# A nanobody against a plasmid stabilization system protein

A glutamate sits among the hydrophobic side chains of a helical surface on this target, a plasmid stabilization system protein from Acidobacteriota. The binder, a 124-residue nanobody, meets that surface and the target's nearby N-terminus.

Target sequence: MSQAYRLTAQAEADVAAIADFIAADSIDVALKVVLALEDTFVLVATQPGIGHAREDLTNRPLKFWSVYSYLVVYDPASEPLTVVAVLHGARDVANILKDI

Starting nanobody: QVQLQQSGGGLVQAGGSLRLSCAASGRTSSIKGVGWFRQAPGKEREFVGGIIVSVGWATYADSVRGRFTISRDDAKATVYLQMNSLKPEDTAVYYCATSSKRNLDPSPDTYDIWGQGTQVTVSS

Modelled complex:
Amino acid sequence: MSQAYRLTAQAEADVAAIADFIAADSIDVALKVVLALEDTFVLVATQPGIGHAREDLTNRPLKFWSVYSYLVVYDPASEPLTVVAVLHGARDVANILKDI
Amino acid sequence: QVQLQQSGGGLVQAGGSLRLSCAASGRTSSIKGVGWFRQAPGKEREFVGGIIVSVGWATYADSVRGRFTISRDDAKATVYLQMNSLKPEDTAVYYCATSSKRNLDPSPDTYDIWGQGTQVTVSS
């Protein structure tokens, strides 16, 4: 099944962890969040330049875009557009990105 | 048009494992969700679990949570149901079904295309 973007294994795991956590309280809310994340993946795939560079977080050529309290991390030069991670904004993002 | 080919069912002893496959062909890019359902004799078709294919997030009915896992192989346009720790009450005809909408609705009415079913029989 093909689409405008792809997720790394880390990004898939991130989405699943987010959705599973929310689904413990409400599957409907979890689905809404997953759909909003997917809509964001499509958005950055169609407009790779809209995200922000965060040299304070990483020296990798990645861009960042927020949705709810989550940070979508992607490689704007990739084809198909590759989402590298989806992180909760309160987490130690710089430290997490060193490991992936 | 989408076509679904199911495989992988059969007879297994309680405690055993099976993996079901649901291979899609045709306009597979239109598939946004895949649900697994089962129907035991004399009962209504019940939701087992589903996956949103774009992001790989899966959910499960309480009766199978922790024992069953849904996964996908995008290159093969195939969705799998890995069934572990099988019980006699898991005996049913299992169906995969696809939706062109991104949802994991447990209602059969929200799914567009159905596989023909595969029998899973768990002996005690």
């Amino acid at each position: 099944m093909s689409q405008a973007y792809r997720l790394t294994a880390q990004a898939e795991a991130d989405v699943a962890a987010i959705a599973d956590f929310i689904a413990a309280d409400s599957i409907d809310v979890a689905l809404k969040v997953v759909l909003a994340l997917e809509d964001t993946f499509v958005l950055v795939a169609t407009q790779p330049g809209i995200g922000h560079a965060r040299e304070d977080l990483t020296n990798r050529p990645l861009k960042f875009w927020s949705v709810y309290s989550y940070l979508v991390v992607y490689d704007p030069a990739s084809e198909p557009l590759t989402v590298v991670a989806v992180l909760h904004g309160a987490r130690d993002v710089a430290n997490i990105l060193k490991d992936i | 048009q989408v076509q679904l080919q199911q495989s992988g069912g059969g007879l297994v002893q309680a405690g055993g494992s099976l993996r079901l496959s649901c291979a899609a062909s045709g306009r597979t890019s239109s598939i946004k969700g895949v649900g697994w359902f089962r129907q035991a004799p004399g009962k209504e078709r019940e939701f087992v679990g589903g996956i949103i294919v774009s992001v790989g997030w899966a959910t499960y009915a309480d009766s199978v949570r922790g024992r069953f896992t849904i996964s996908r192989d995008d290159a093969k346009a195939t969705v799998y149901l890995q069934m572990n720790s099988l019980k006699p009450e898991d005996t049913a005809v299992y169906y995969c079904a696809t939706s062109s909408k991104r949802n994991l609705d447990p209602s059969p009415d929200t799914y567009d295309i159905w596989g023909q079913g595969t029998q899973v029989t768990v002996s005690s």

That glutamate is the target's Glu38, and at the start the binder's Ser54 and Val55 in CDR2 and Arg102 in CDR3 all touch it. Numbering runs sequentially along each chain, with no antibody scheme. Every structure and every effect on binding here is computed rather than measured. Each variant is built on the parent sequence, meaning the best design so far, and compared with it.

## 1. S54G/D105N

Could S54G/D105N cost the binder some of its grip on the target?

No, the predicted grip tightens, and both edits enter the parent sequence. The binder's Ser54 hydrogen-bonds to target Glu38 and, through the backbone, Gln3, whereas glycine only grazes these and Tyr5. Position 105 in CDR3 makes no lasting contact either way. Binder Trp57 gains packing on target Ala23, though Val55 leaves target Leu7 and Arg102 stops packing on Glu38. Glycine may let CDR2 settle more comfortably, but the two edits cannot be separated.

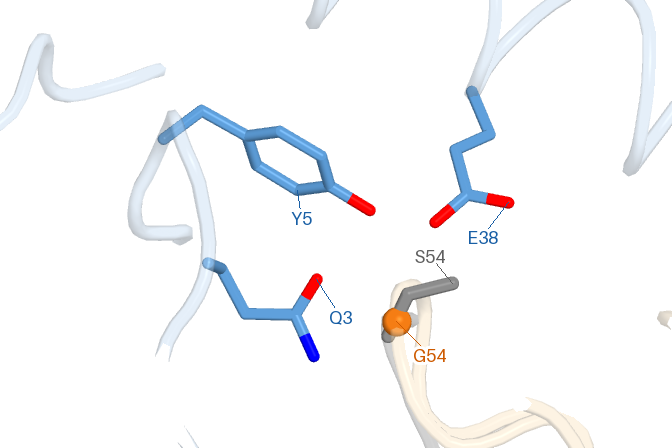
S54G beside target Gln3, Tyr5 and Glu38, with the old side chain in gray, the new residue in orange and the target's residues in blue. Each close-up shows one of several predicted models, with close polar atoms joined by dashes; the text counts only contacts that most of the models share.

## 2. G54D/V55A

Is the G54D/V55A variant worse at binding than the parent sequence?

Yes, it is predicted to be far worse. In the parent, binder Val55 nestles against target Val15, Val34, Glu38 and Phe41. The variant cannot be placed reliably, so any explanation is inference: alanine would underfill that largely hydrophobic patch, and aspartate would bring a negative charge near Glu38.

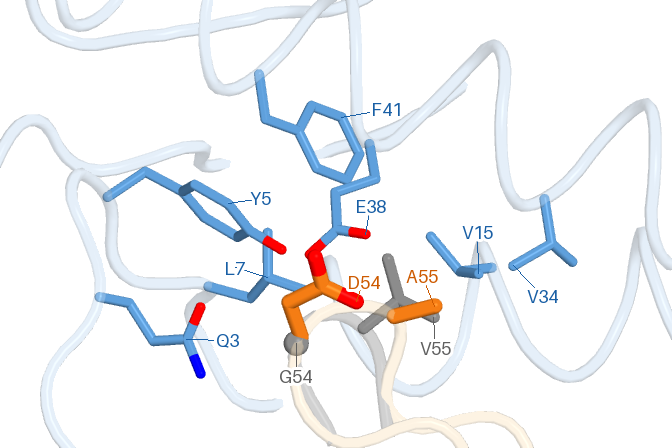
V55A and G54D laid onto the parent's pose, among target residues including Val15, Val34, Glu38 and Phe41.

## 3. G54S/P108A

Would you expect G54S/P108A to destabilise the complex?

Yes, the complex is likely destabilised. Binder Ser54 recovers its hydrogen bond to target Glu38, but Val55 stops packing on that glutamate, and framework Asp74 loses its backbone hydrogen bond with target Met1. Position 108 in CDR3 has no stable contact before or after. Together with the first variant, this suggests that glycine suits position 54 better than serine, although each comparison includes a second edit.

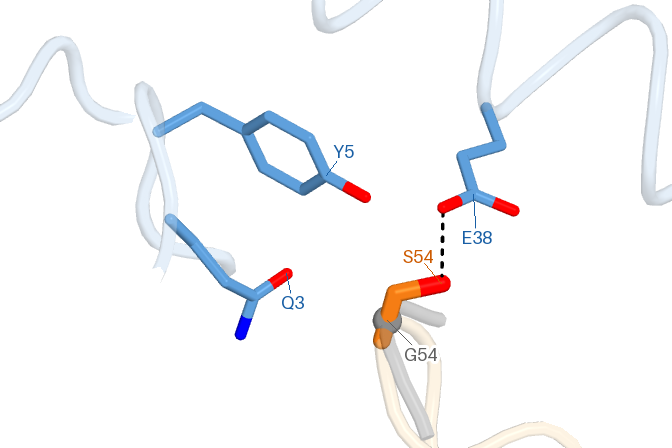
G54S next to target Gln3, Tyr5 and Glu38.

## 4. A58Y

Might you tell me whether A58Y makes this a weaker binder?

Yes, a much weaker one, by prediction. Ala58 in the binder's CDR2 only brushes target Asp20, and with tyrosine there no trustworthy bound arrangement emerges. The large ring may disturb the loop that presents neighbouring Trp57, though the contacts cannot confirm this.

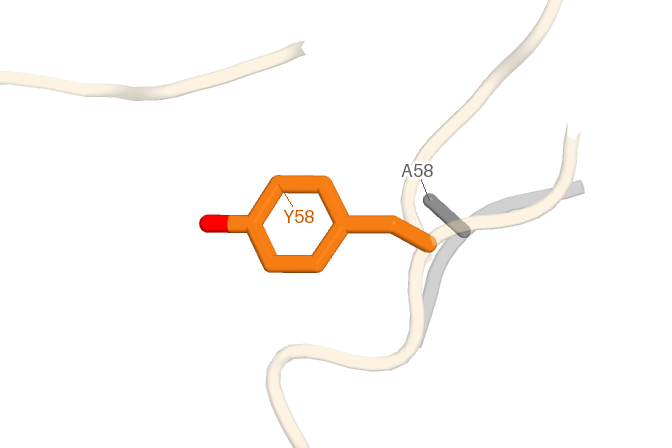
A58Y, with no target residue near enough to be drawn.

## 5. T28N/V55I

Could T28N/V55I loosen the binder's hold?

Yes, the modelled hold loosens. Binder Ile55 keeps valine's packing partners and adds a backbone hydrogen bond to target Glu38. However, position 28 in CDR1 gives up its faint touch on target Met1, and binder Asp74 loses its backbone bond to the same residue. The longer side chain may nudge the binder off the target's N-terminus, but T28N could also be responsible.

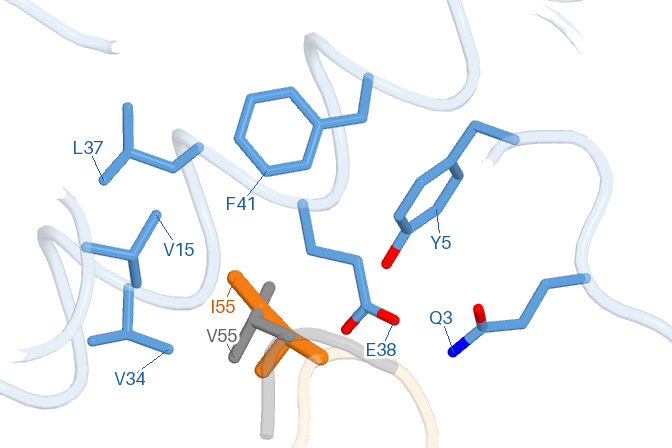
V55I among target residues including Val15, Val34, Glu38 and Phe41.

## 6. R102W

Does the R102W variant bind less well than the parent sequence?

Yes, its computed binding is worse. Binder Arg102 lies against target Leu35 and forms salt bridges with Glu38 and Asp39. Tryptophan rests against Leu35 and Glu38 but has no charge to offer. A bulky aromatic ring seems a poor match for this acidic part of the helix.

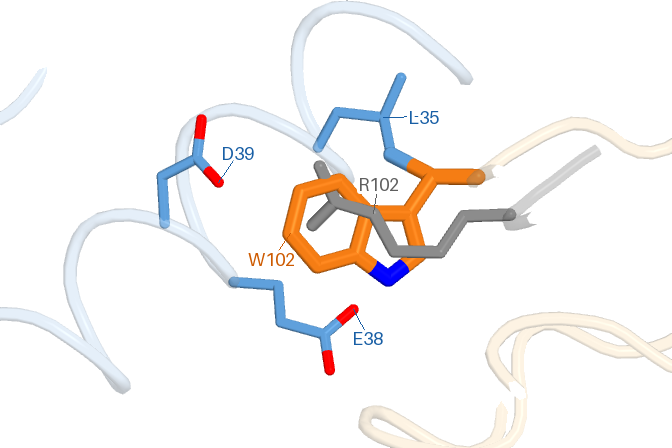
R102W facing target Leu35, Glu38 and Asp39.

## 7. R102S

Is R102S likely to make the complex less stable?

No, stability likely stays about the same, and the parent sequence keeps arginine. Binder Ser102 trades the salt bridges and the packing on target Leu35 for a hydrogen bond to Glu38. Meanwhile binder Trp57 picks up target Ile27, and binder Ile52 comes off target Leu31. The salt bridges thus appear dispensable, so tryptophan's setback probably involves more than lost charge.

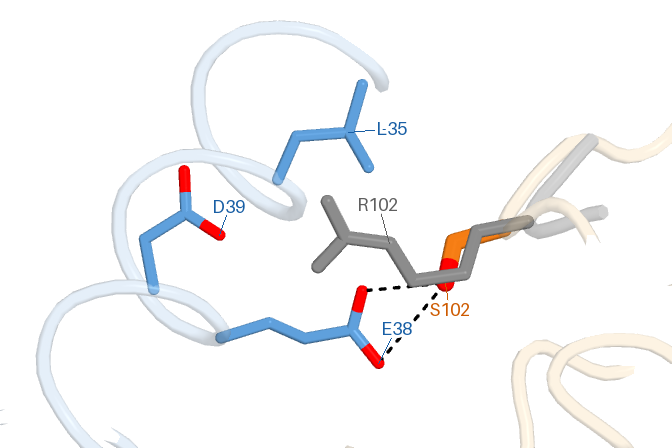
R102S beside target Leu35, Glu38 and Asp39.

## 8. V55I/T59R

I wonder, does V55I/T59R weaken the binder?

Yes, it is expected to be far weaker. Of the target residues that binder Val55 packs against, isoleucine now keeps only Val34, losing Val15, Glu38 and Phe41. Arg59 in CDR2 meets target Ile27 as threonine does, while binder Ile52 loses target Leu31. Since isoleucine keeps its packing in variant 5, T59R or the combination may account for the larger loss.

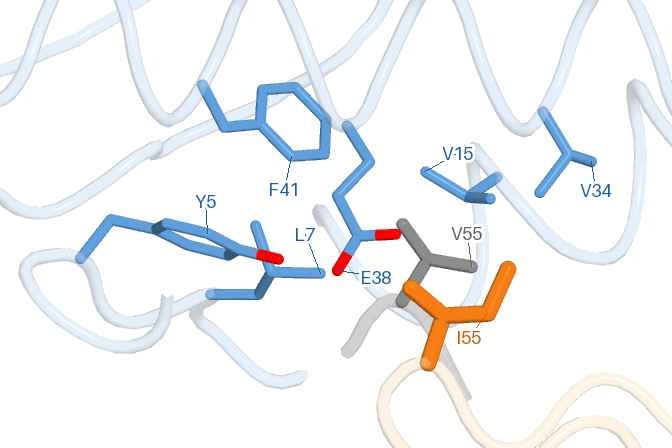
V55I with target Tyr5, Leu7, Val15, Val34, Glu38 and Phe41.

## 9. W57F/R102Y

Could W57F/R102Y take away some of the binder's grip?

Yes, the predicted grip loosens greatly, and the variant finds no dependable position on the target. In the parent, binder Trp57 spreads over target Ala19, Ala23, Ala30, Leu31 and Val34 and hydrogen-bonds to Asp20. Phenylalanine is smaller and lacks the ring NH that can donate such a bond. Tyrosine at binder position 102 also puts an aromatic ring where tryptophan fares poorly, so both edits may contribute.

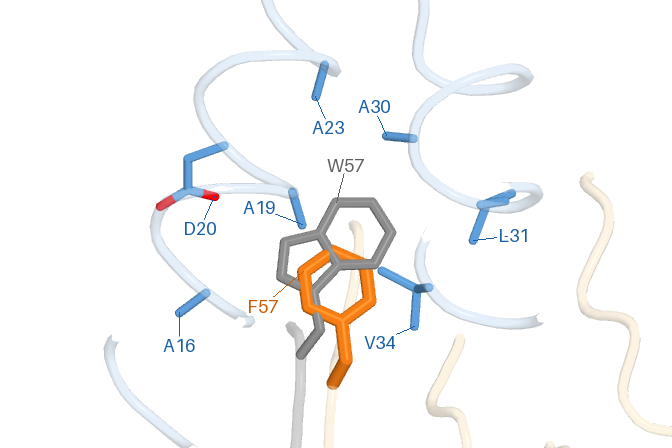
W57F among target residues including Ala19, Asp20, Leu31 and Val34.

## 10. V53Y

Is the V53Y variant a poorer binder than the parent sequence?

Yes, it is modelled as poorer. Val53 in CDR2 leans on target Met1, whereas tyrosine leaves it and merely skims Glu38. The binder also loses the Asp74 bond to Met1, the Arg102 salt bridge to target Asp39 and Thr59's packing on target Ile27. New contacts, such as binder Ile52 with target Val34, apparently do not compensate. The ring may be too large for valine's place beside Met1.

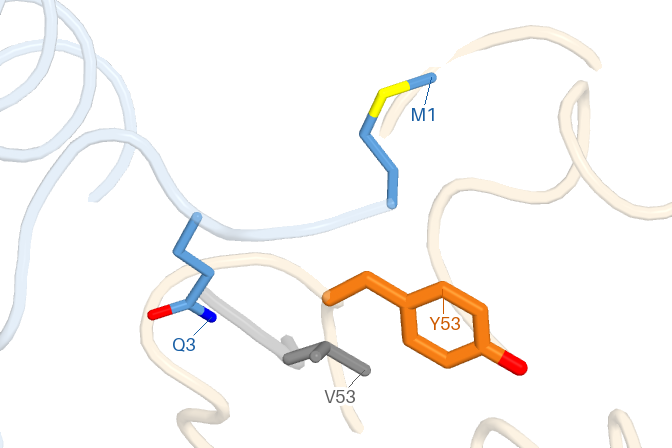
V53Y near target Met1 and Gln3.

## 11. I52V/G54A

Would you expect I52V/G54A to unsettle the complex?

Yes, the complex is likely much less stable. Shortening Ile52 in CDR2 turns its packing on target Leu31 into glancing contact with Leu31 and Val34. Binder Ala54 now presses on target Glu38, while neighbouring Val55 stops doing so. Even a methyl group at 54 may crowd the loop, though the shorter residue at 52 could share the blame.

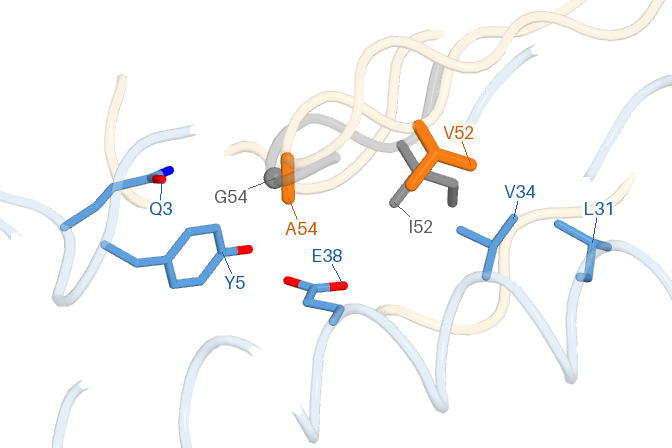
G54A and I52V with target Gln3, Tyr5, Leu31, Val34 and Glu38.

## 12. I52L

Could you tell me if I52L makes this a weaker binder?

Not weaker; it is predicted to be stronger, in fact, and I52L joins the parent sequence. Binder Ile52 sits against target Leu31, while leucine only lightly touches Leu31, Val34 and Leu35. The gain belongs to this lone edit, yet the contacts do not explain it. Leucine has the same size but branches farther from the backbone, which may ease the loop's fit against the helix.

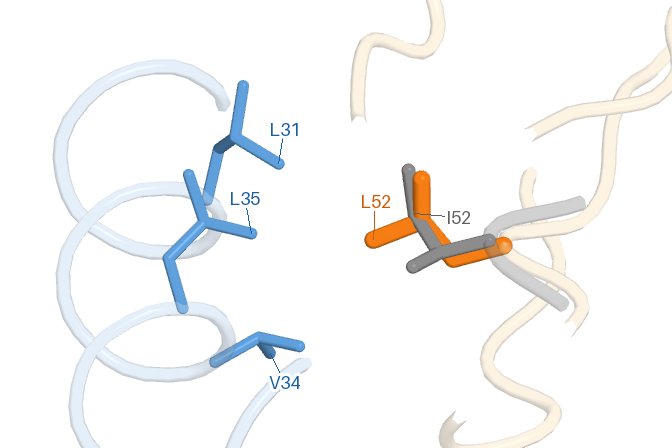
I52L facing target Leu31, Val34 and Leu35.

## 13. I31F/V53A

Might I31F/V53A cost the binder some of its hold?

Yes, the computed hold loosens sharply. The binder's Ile31 in CDR1 and Val53 both rest on target Met1, and neither replacement keeps a lasting contact. The nanobody shifts: its Phe47 meets target Ile27, and its Leu52 packs against target Leu31 and Val34. Binder Gly54 loses the backbone hydrogen bond it makes to target Tyr5 in the parent, and Val55 leaves target Val15 and Val34. Packing around Met1 may therefore help keep CDR2 aligned.

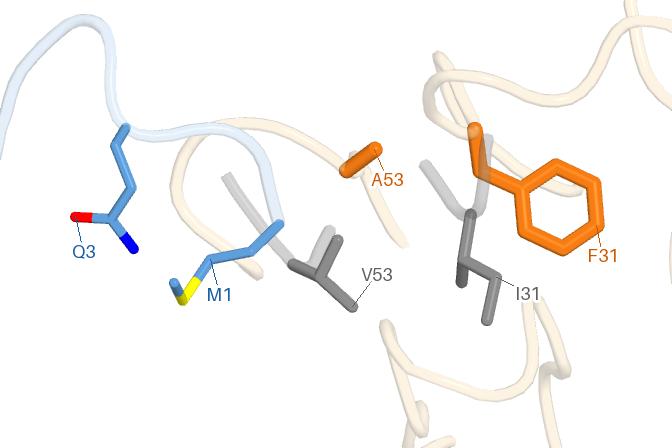
V53A and I31F near target Met1 and Gln3.

## 14. R102D/N103Q

Is R102D/N103Q worse at binding than the parent sequence?

Yes, far worse, according to the prediction. Binder Asp102 still touches target Leu35, but the salt bridges give way to a negative charge close to Glu38. Binder position 103 just grazes target Leu31 before and after. Because neutral serine is tolerated at 102, repulsion is the likeliest cause, though N103Q is not tested separately.

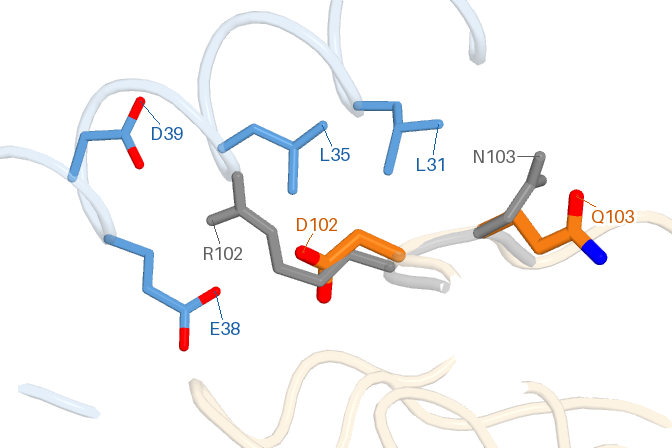
R102D and N103Q beside target Leu31, Leu35, Glu38 and Asp39.

## 15. G54P

Should we expect G54P to destabilise the complex?

Yes, predicted stability falls. Proline in the binder packs against target Gln3 and Tyr5 but loses glycine's backbone hydrogen bond to Tyr5. Binder Val55 also lets go of target Val15 and Phe41, and Trp57 of target Ala16. Proline has no backbone NH and restricts the loop's shape, which could explain why its neighbours sit less well.

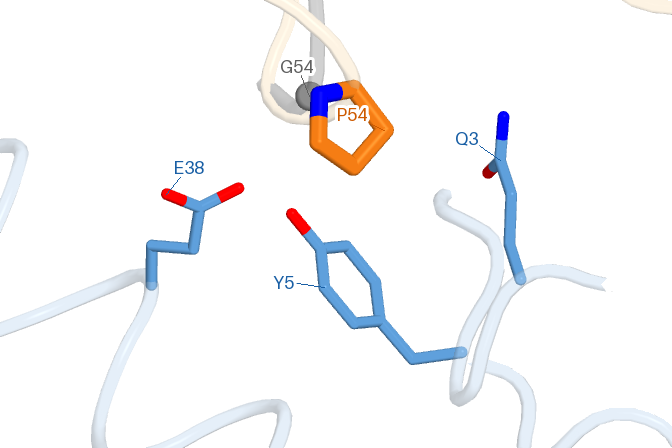
G54P beside target Gln3, Tyr5 and Glu38.

## 16. W57F/R102K

I was wondering, would W57F/R102K make the binder weaker?

Yes, its expected binding is much weaker, with no convincing bound structure. Lysine preserves the binder's positive charge at 102, where even serine is tolerated. Suspicion therefore falls on the loss of Trp57, with its broad packing and its hydrogen bond to target Asp20. Variant 9 agrees, although W57F never appears alone.

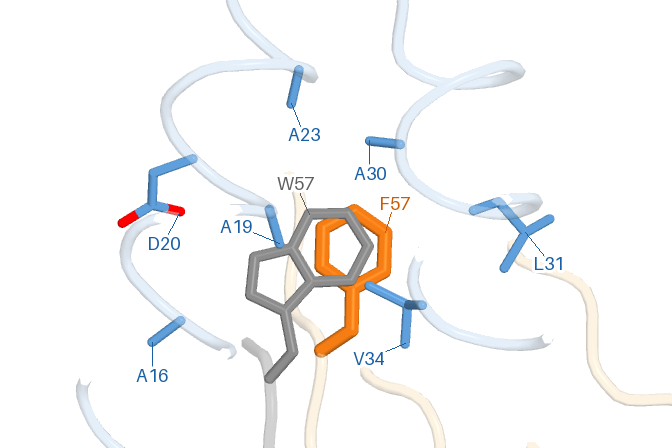
W57F with target Ala16, Ala19, Asp20, Ala23, Ala30, Leu31 and Val34.

## 17. G54L

Could G54L slacken the binder's grip?

Yes, the modelled grip slackens greatly. Binder Leu54 lies against target Gln3, and the backbone bond to Tyr5 disappears. Binder Val55 loses target Val15 and Phe41, as it does with proline, and binder Ile31 parts from target Met1. A large side chain here probably props the loop away from the hydrophobic patch.

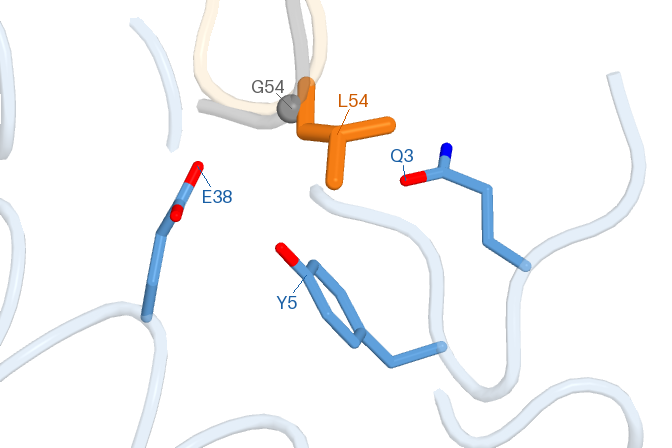
G54L next to target Gln3, Tyr5 and Glu38.

## Which design comes out best?

The best design carries I52L/S54G/D105N. It is predicted to bind far better than the starting nanobody, and its interface is modelled with confidence.

Final sequence: QVQLQQSGGGLVQAGGSLRLSCAASGRTSSIKGVGWFRQAPGKEREFVGGILVGVGWATYADSVRGRFTISRDDAKATVYLQMNSLKPEDTAVYYCATSSKRNLNPSPDTYDIWGQGTQVTVSS

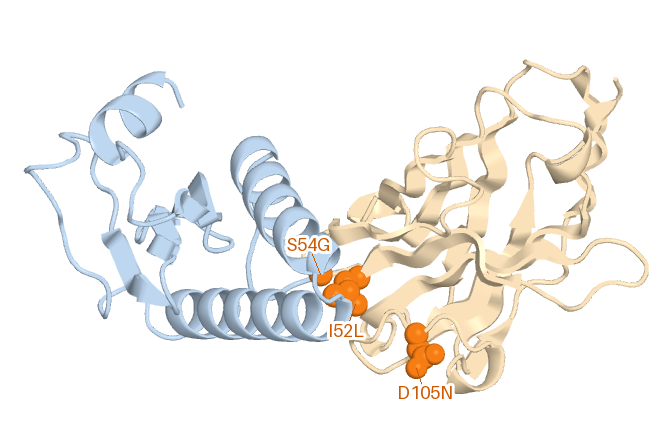
The whole final complex, with the target in pale blue, the binder in pale orange and the side chains that differ from the start as orange spheres.

## What does this target want from a binder?

The predictions favor an interface built on the binder's CDR2. Tryptophan at 57 covers the target's alanine-rich surface and hydrogen-bonds to Asp20, while valine at 55 fits against target Val15, Val34, Glu38 and Phe41. Glycine at 54 bonds through the backbone to target Tyr5, and every variant that gives it a side chain does worse. Leucine is preferred to isoleucine at 52.

Around this core, the favored design holds target Met1 with the binder's aliphatic Ile31 and Val53 and its framework Arg72 and Asp74, and Arg72 also pairs with target Glu12. At binder position 102, facing target Glu38 and Asp39, arginine and serine do about equally well.

The predictions argue against bulky aromatics at binder positions 53, 58 and 102. On the less direct evidence of paired edits, they also discourage replacing Val55 or Trp57 and placing a negative charge near the target's Glu38.